The target is a DUF4911 domain-containing protein from Myxococcales, or possibly one domain of it, and the binder is a nanobody.

Target sequence: MSRPGPTRERHHACIHPLTYKYFFRREQVGEIWALLGERYGELHAGGPFGIMEIRSERLILRATMGGNPITVIRTRHCTRADVEELHRLIGFVDDGADEA

Starting design: QVQLVESGGGLVQAGGSLRLSCAASGRTYSISAMGWFRQAPGKERESVAAINLSGSYTHYADSVKGRFTISRDNSKNTVYLQMNSLKPEDTAVYYCAALELSLSEHGKDEDYWGQGTQVTVSS

Computed backbone of the complex, before any changes:
Amino acid sequence: MSRPGPTRERHHACIHPLTYKYFFRREQVGEIWALLGERYGELHAGGPFGIMEIRSERLILRATMGGNPITVIRTRHCTRADVEELHRLIGFVDDGADEA
Amino acid sequence: QVQLVESGGGLVQAGGSLRLSCAASGRTYSISAMGWFRQAPGKERESVAAINLSGSYTHYADSVKGRFTISRDNSKNTVYLQMNSLKPEDTAVYYCAALELSLSEHGKDEDYWGQGTQVTVSS
């Protein structure tokens, strides 16, 4: 029995080529944010829409209330290895299906 | 830019119902979440309900849970607030708001707000 991993969308790739959204199952979201916080830094949350954010040198992780989808912004210091590590952590399999 | 236009406010007796609508126009593809806020005279503006882009997640203030329902039209950038079992303490100006979450390393989030619609609940 297989469980589907998260899915990904490029958000306006012509405008934001370094930014992707990852969609998770609702029951998985809390665990995902805990793992991200452990690896990438302190979770900050607040504002009228409950914005959630972790900022690191290589990745910025953001969402609104509910924590899903997670917008991942790759900083100028982000490497391919950083992205591969993120994918392993969140269980995303990059098969190229969302490339424009 | 995004413009928000509320409608559906008015005067209603306690125990009654109203349905608020908020239509978004302009550059709406960038909206990450929409919600309803309210401000009563002499009080701070407070969150009432919010809904994310997909409609898969909603949030409600404790004071309105079970009575109010936020929803989104799948084919439009319109959100609704169905308000049932209204109480005098629900009297306020209700504002629609939309959040544009920044998608760049150094960008700033943008909030868009409607002008508000008055809801008055008489006893």

No experimental measurements are used here: every structure and every effect on binding is a computational prediction. Residues are numbered sequentially along each chain, without an antibody numbering scheme.

The starting design lays CDR3 across the target's strands. Its L99 and L101 meet the target's I51, its D109 pairs with the target's R62, and its L103 and E105 reach toward the target's T19 and R76, respectively. The binder's A33, F37, A97 and L99 gather around the target's F49, while CDR2 lies along the target loop carrying M65, G66 and N68.

What happens with D109L, which puts leucine in place of the CDR3 aspartate that forms a salt bridge with the target's R62? The design ranks far worse. The prediction no longer settles on a reliable binding position, so there are no new contacts to read. The lost charge pair is one suspect, but leucine's own shape may just as well disturb the loop.

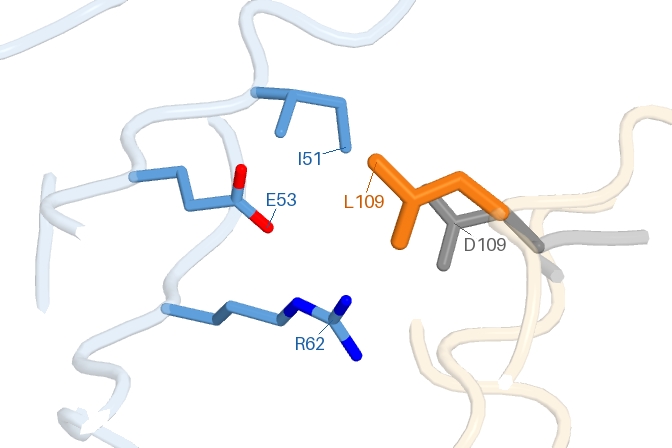
D109L beside the target's I51, E53 and R62, with the old side chain in gray, the new one in orange and target residues in blue. Throughout, dashed lines are the polar contacts of just the one model drawn; only those that persist from model to model count as bonds in the text.

How about M34L, in CDR1, where methionine only grazes the target's F49? The ranking is essentially unchanged, and the starting design remains the working design. Leucine is just as distant from F49, so this swap of hydrophobic side chains probably goes unnoticed by the target.

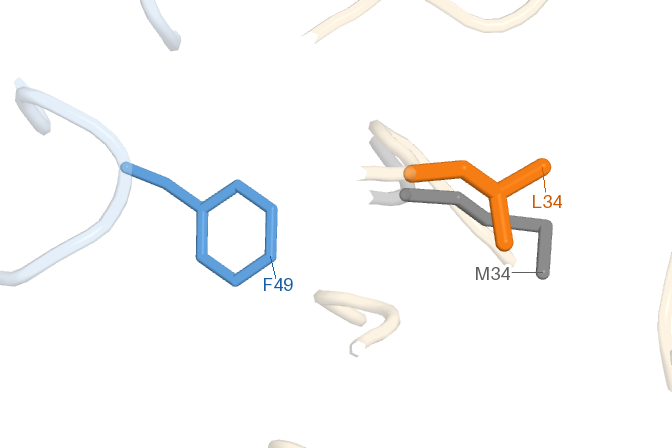
M34L with the target's F49.

The binder's L101, in CDR3, rests against the target's I51, R62 and A63; how does L101D fare? It comes out far behind in the prediction. Aspartate leaves those partners and merely brushes the target's H11 and T71, while contacts shift elsewhere in all three CDRs. Even with an arginine nearby, this spot seems to need a nonpolar side chain, and a charge is costly to strip of water.

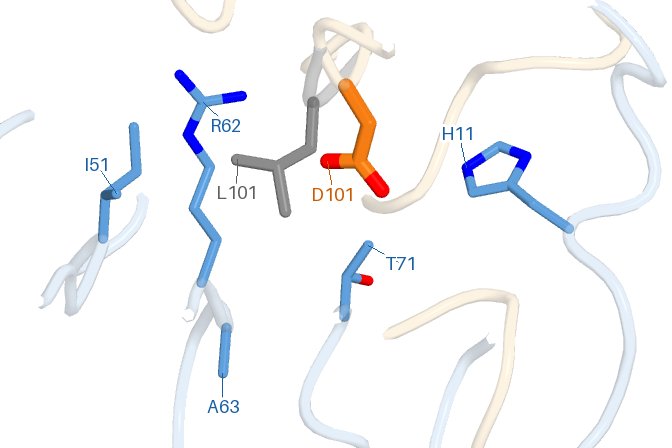
L101D among the target's H11, I51, R62, A63 and T71.

What does S54D do in CDR2, where serine has no lasting contact with the target? This design ranks better and becomes the working design. Aspartate finds no consistent partner either, and the binder's N52 loses its hydrogen bond to the backbone of the target's N68. The contacts do not explain the gain, though a longer-range attraction to positive charge on the target is possible.

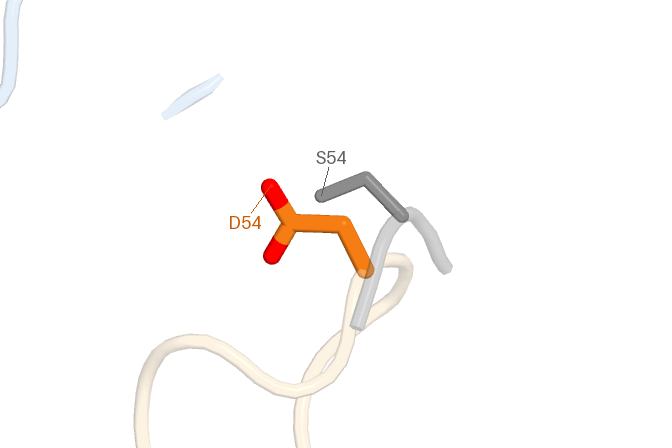
S54D, with no target residue near enough to be drawn.

G107 in CDR3 also stands clear of the target, so what comes of G107Y? The design falls far behind in the prediction. Tyrosine gains no regular partner, the binder's L103 leaves the target's T19, and its E105 lets go of the target's I60, despite a new salt bridge to R76. Glycine permits backbone shapes that other residues resist, and this loop may depend on one.

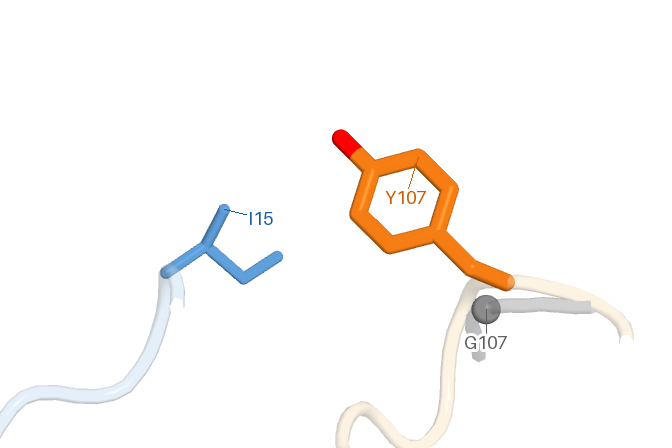
G107Y near the target's I15.

Back at L101, which in the working design touches the target's I51, A63 and T64, what is the effect of L101F? It ranks worse. Phenylalanine keeps those partners and adds the target's R62, so a shortage of contacts is not the explanation. Taken with the aspartate result, this suggests that the site prefers leucine's size and shape as well as its nonpolar character.

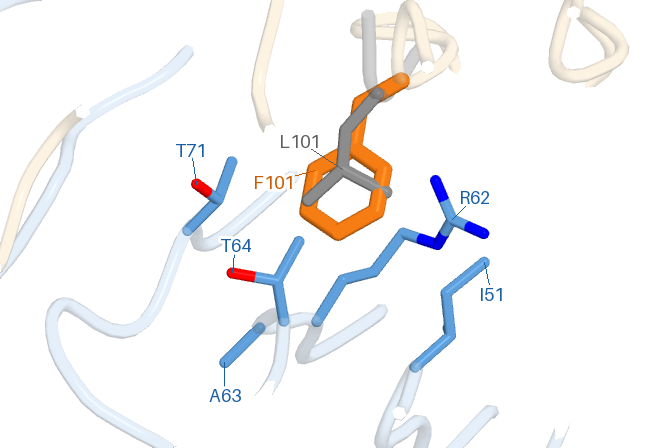
L101F among the target's I51, R62, A63, T64 and T71.

In CDR1, S32 just skims the target's T64; where does S32W leave the design? It ranks far worse. Tryptophan reaches the target's H11, T64 and T71, but the binder's A33 comes off T64, its L101 comes off A63, and its L103 loses a backbone hydrogen bond to T19. The large ring probably wedges into the interface and unseats its neighbors.

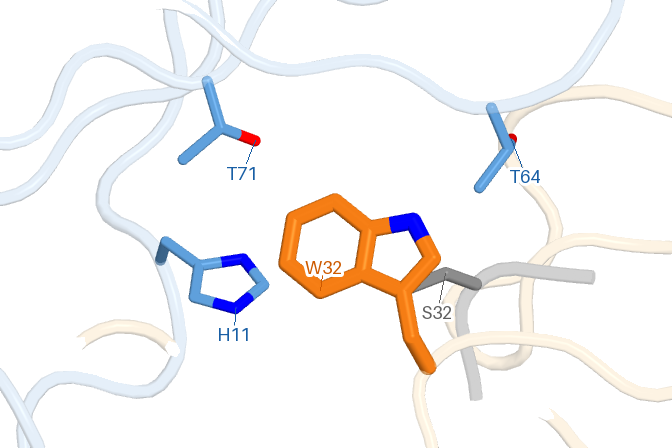
S32W against the target's H11, T64 and T71.

And L53T, which replaces a CDR2 leucine in faint contact with the target's K21? This comes out about level in the prediction and is not kept. Threonine holds on to nothing in the target, although the binder's N52 regains its bond to the target's N68 backbone. The leucine apparently contributes little.

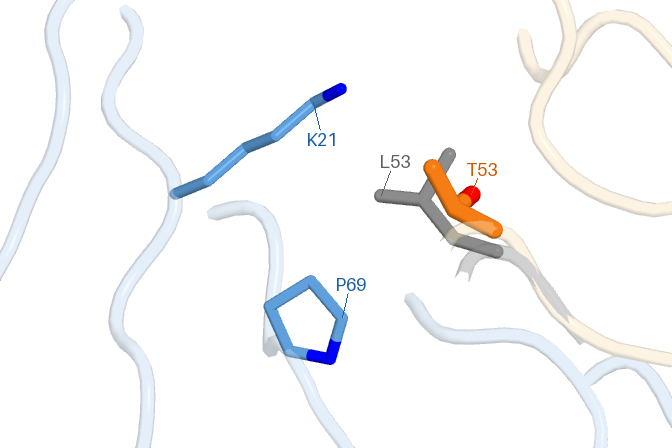
L53T near the target's K21 and P69.

At the base of CDR3, A97 now touches the target's F49 only lightly; what follows from A97I? The ranking hardly moves, so alanine stays. Isoleucine sits more firmly against the ring, but the binder already surrounds F49, and further nonpolar contact may have little to add.

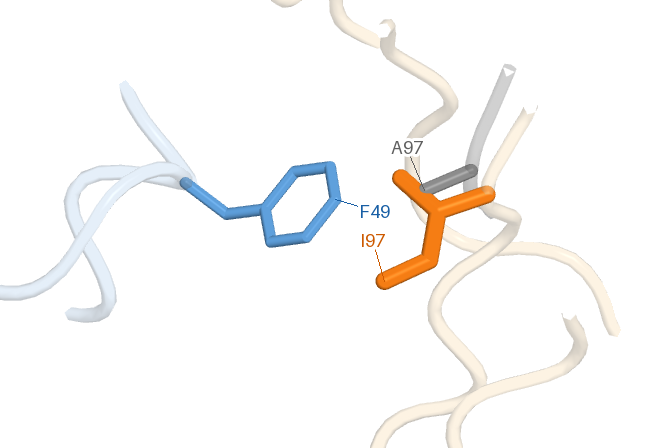
A97I with the target's F49.

How does the design respond to G55T, at a CDR2 glycine with no regular partner on the target? It comes out ahead in the prediction, and the working design now carries S54D/G55T. Threonine leans on the target's N68, the binder's N52 hydrogen-bonds to the target's T64 and N68 backbone, and the binder's D54 forms a salt bridge with the target's K21. In exchange, the binder's A33 leaves T64 and its L103 leaves T19. A small branched side chain plausibly steadies CDR2 where its polar groups can find partners.

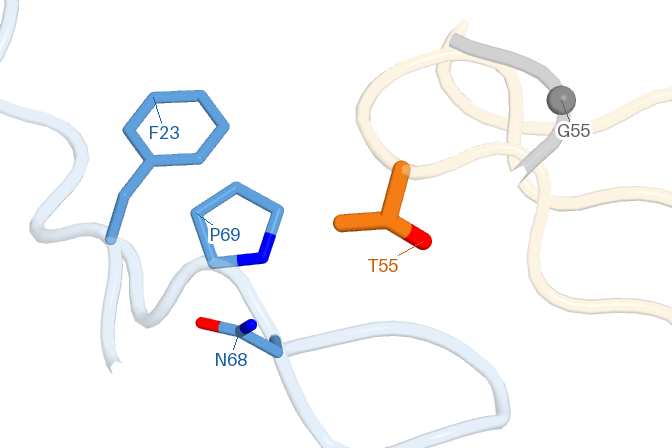
G55T with the target's F23, N68 and P69, the previous binder laid onto the new pose.

CDR1's Y29 now lies against the target's A13; what happens with Y29A? The design ranks about the same, and the mutation is set aside. Alanine no longer reaches the target, which suggests that the tyrosine's contact is peripheral.

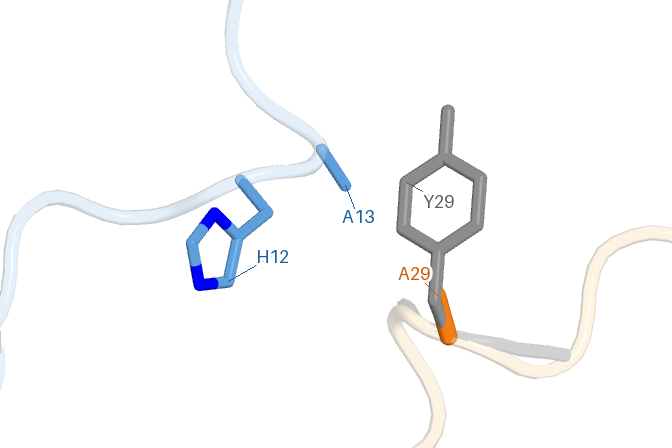
Y29A near the target's H12 and A13.

The binder's D109 still forms its salt bridge with the target's R62, so how does D109P turn out? It comes out roughly even in the prediction and is not adopted. Proline nestles against the target's I51 and R62, and the backbone of the binder's G107 takes up a hydrogen bond to R62, while the binder's L101 slips off R62 and T64. The salt bridge therefore looks replaceable, at least in this working design. Proline may support a compensating loop shape that leucine, tested in the starting design, does not.

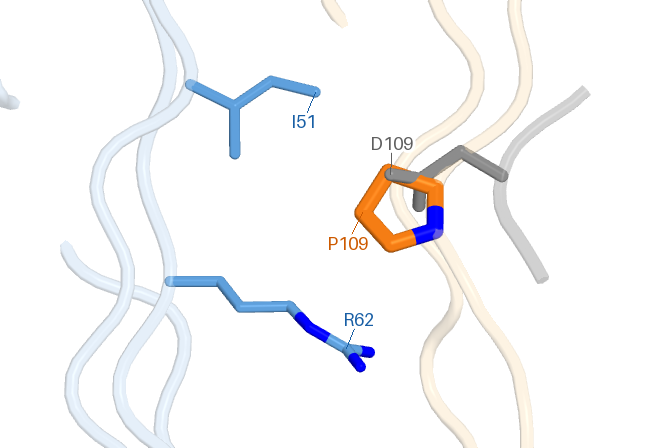
D109P against the target's I51 and R62.

What about S102A, where the CDR3 serine's backbone hydrogen-bonds to the target's R62? The ranking holds steady, and serine remains. Alanine only brushes the target's R62 and I73, and the bond fades, but the binder's L103 recovers its backbone bond to the target's T19. Such small rearrangements seem to cancel out.

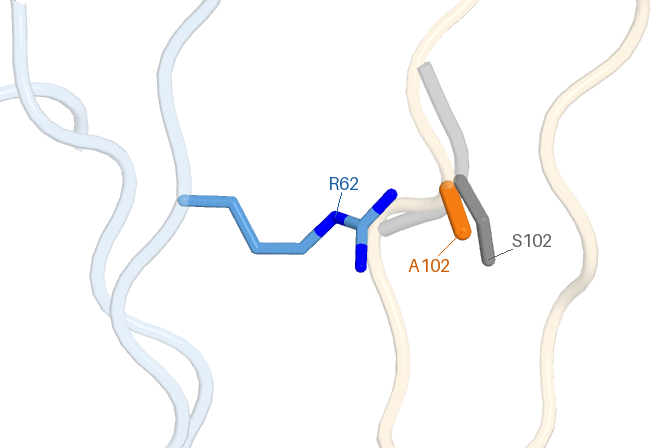
S102A with the target's R62.

CDR2's T55 leans on the target's N68; what does T55F make of that position? The design comes out behind in the prediction. Phenylalanine still meets N68 and adds no other partner, so the contacts give no clear reason. Since threonine outranks both glycine and phenylalanine, a modest size or its hydroxyl may be what suits this spot.

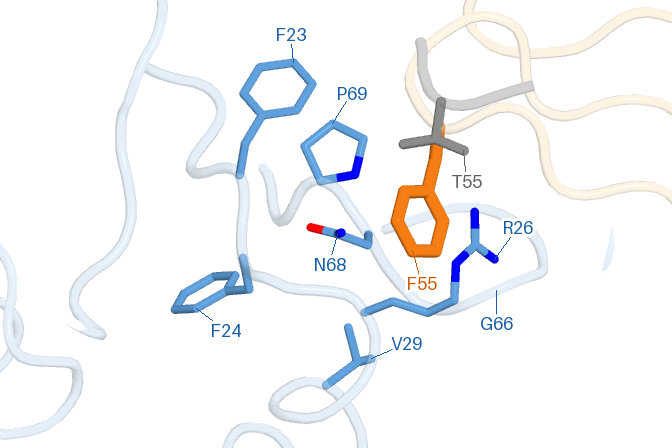
T55F amid target residues including F23, R26, G66, N68 and P69.

A50, in CDR2, sits against the target's F49 and M65; how does A50S compare? It ranks much the same and is left out. Serine keeps F49 but loses M65. A hydroxyl is a less natural match for these nonpolar neighbors, yet the side chain is probably small enough to be tolerated.

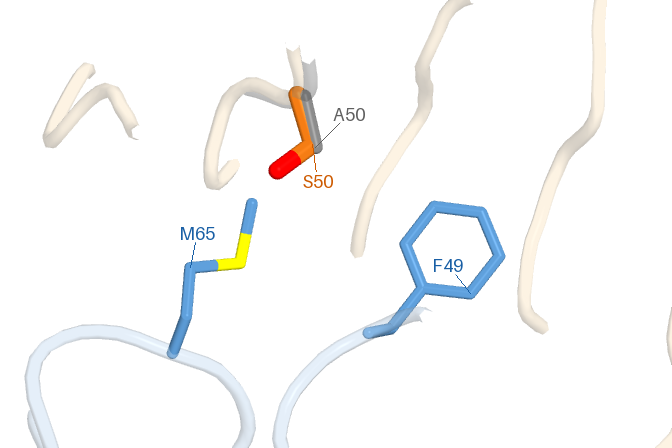
A50S with the target's F49 and M65.

The binder's D54 now pairs with the target's K21 and touches its F23 and P69, so what does lengthening it with D54E do? The two designs come out level, and aspartate stays. Glutamate keeps the salt bridge and P69 while giving up F23. The negative charge appears to matter more than its exact reach.

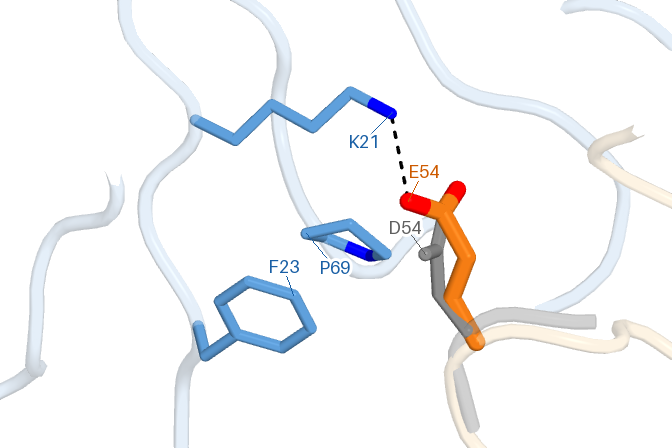
D54E with the target's K21, F23 and P69.

What becomes of the design with E105P, given that this CDR3 glutamate touches the target's I60 and T75, bonds to the R76 backbone, and uses its own backbone to bond to R55? There is no real change in rank, and glutamate is retained. Proline preserves the backbone bond to R55 and trades the other partners for the target's I73. Backbone placement may count for more here than the side chain.

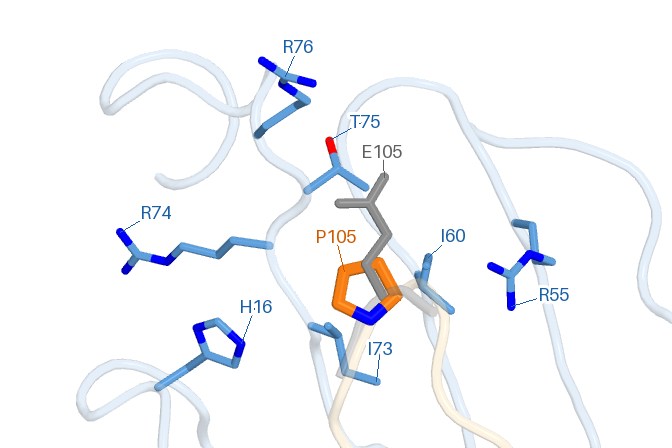
E105P among target residues including R55, I60, I73, T75 and R76.

Returning to S102 and its backbone bond to the target's R62, where does S102Y land? It comes out neither ahead nor behind, and is not carried forward. Tyrosine hydrogen-bonds to the target's E53, R55 and R62 and lies against R62 and I73. However, the binder's L101 loses R62 and T64, and its N52 loses T64. Gains and losses may balance, leaving serine, alanine and tyrosine comparable.

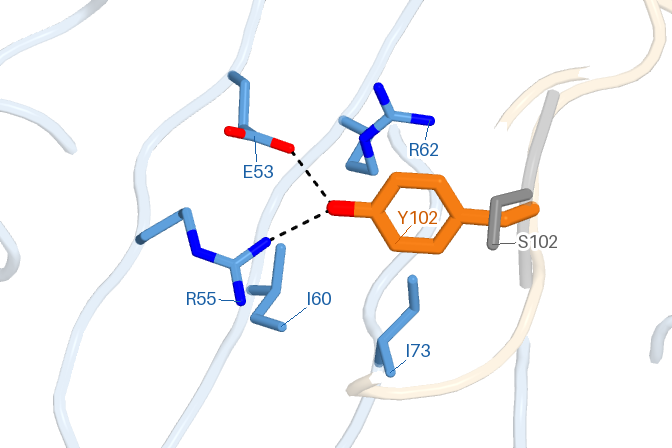
S102Y among the target's E53, R55, I60, R62 and I73.

And M34T, a smaller, polar replacement for the CDR1 methionine that grazes the target's F49? The design ranks about as before, so methionine stays. Threonine, like leucine, has only marginal contact with the ring, suggesting that this position contributes little to the interface.

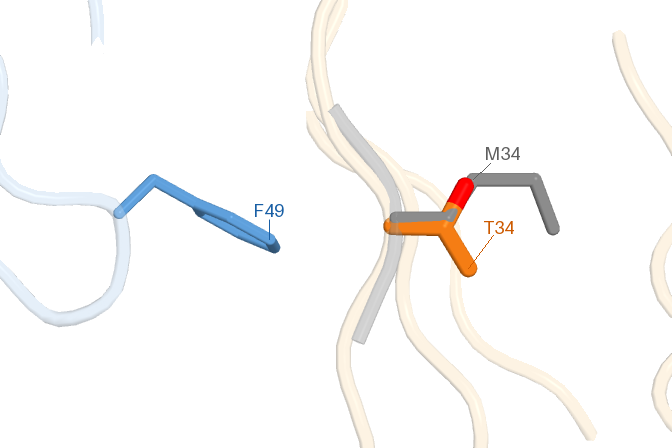
M34T with the target's F49.

The best design overall carries S54D/G55T. It ranks far better than the starting design, and its interface is predicted with confidence.

Final design: QVQLVESGGGLVQAGGSLRLSCAASGRTYSISAMGWFRQAPGKERESVAAINLDTSYTHYADSVKGRFTISRDNSKNTVYLQMNSLKPEDTAVYYCAALELSLSEHGKDEDYWGQGTQVTVSS

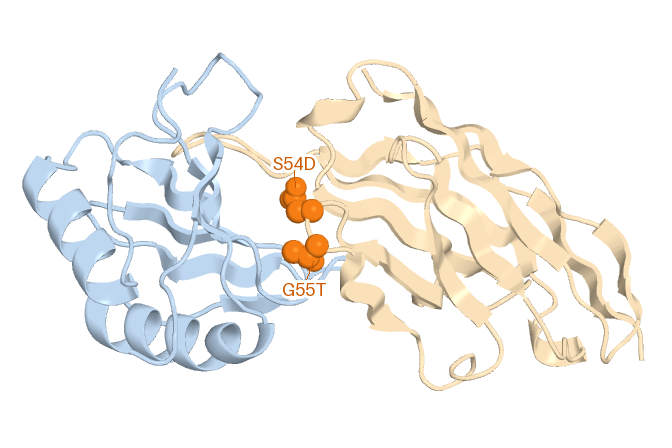
The final complex, with the target in pale blue, the binder in pale orange and the side chains that differ from the start as orange spheres.

The predictions favor a binder with a close-fitting nonpolar core: A33, F37, A50, A97 and L99 around the target's F49, and leucine at 101 over the target's I51 and R62 to T64. In CDR2 they favor an acidic residue at 54 facing the target's K21 and threonine at 55 against its N68, an arrangement in which the binder's N52 hydrogen-bonds to the adjoining target loop. In CDR3 they favor glycine at 107, and either aspartate or proline at 109 beside the target's R62.

Binder positions 29, 34, 50, 53, 97, 102 and 105 tolerate the mutations tried without benefiting from them. The predictions argue against aspartate at 101, leucine at 109, and aromatic rings at 32, 55, 101 and 107. Against this target, extra contact alone is a poor guide to predicted binding, and side chains that fit without displacing their neighbors appear to serve best.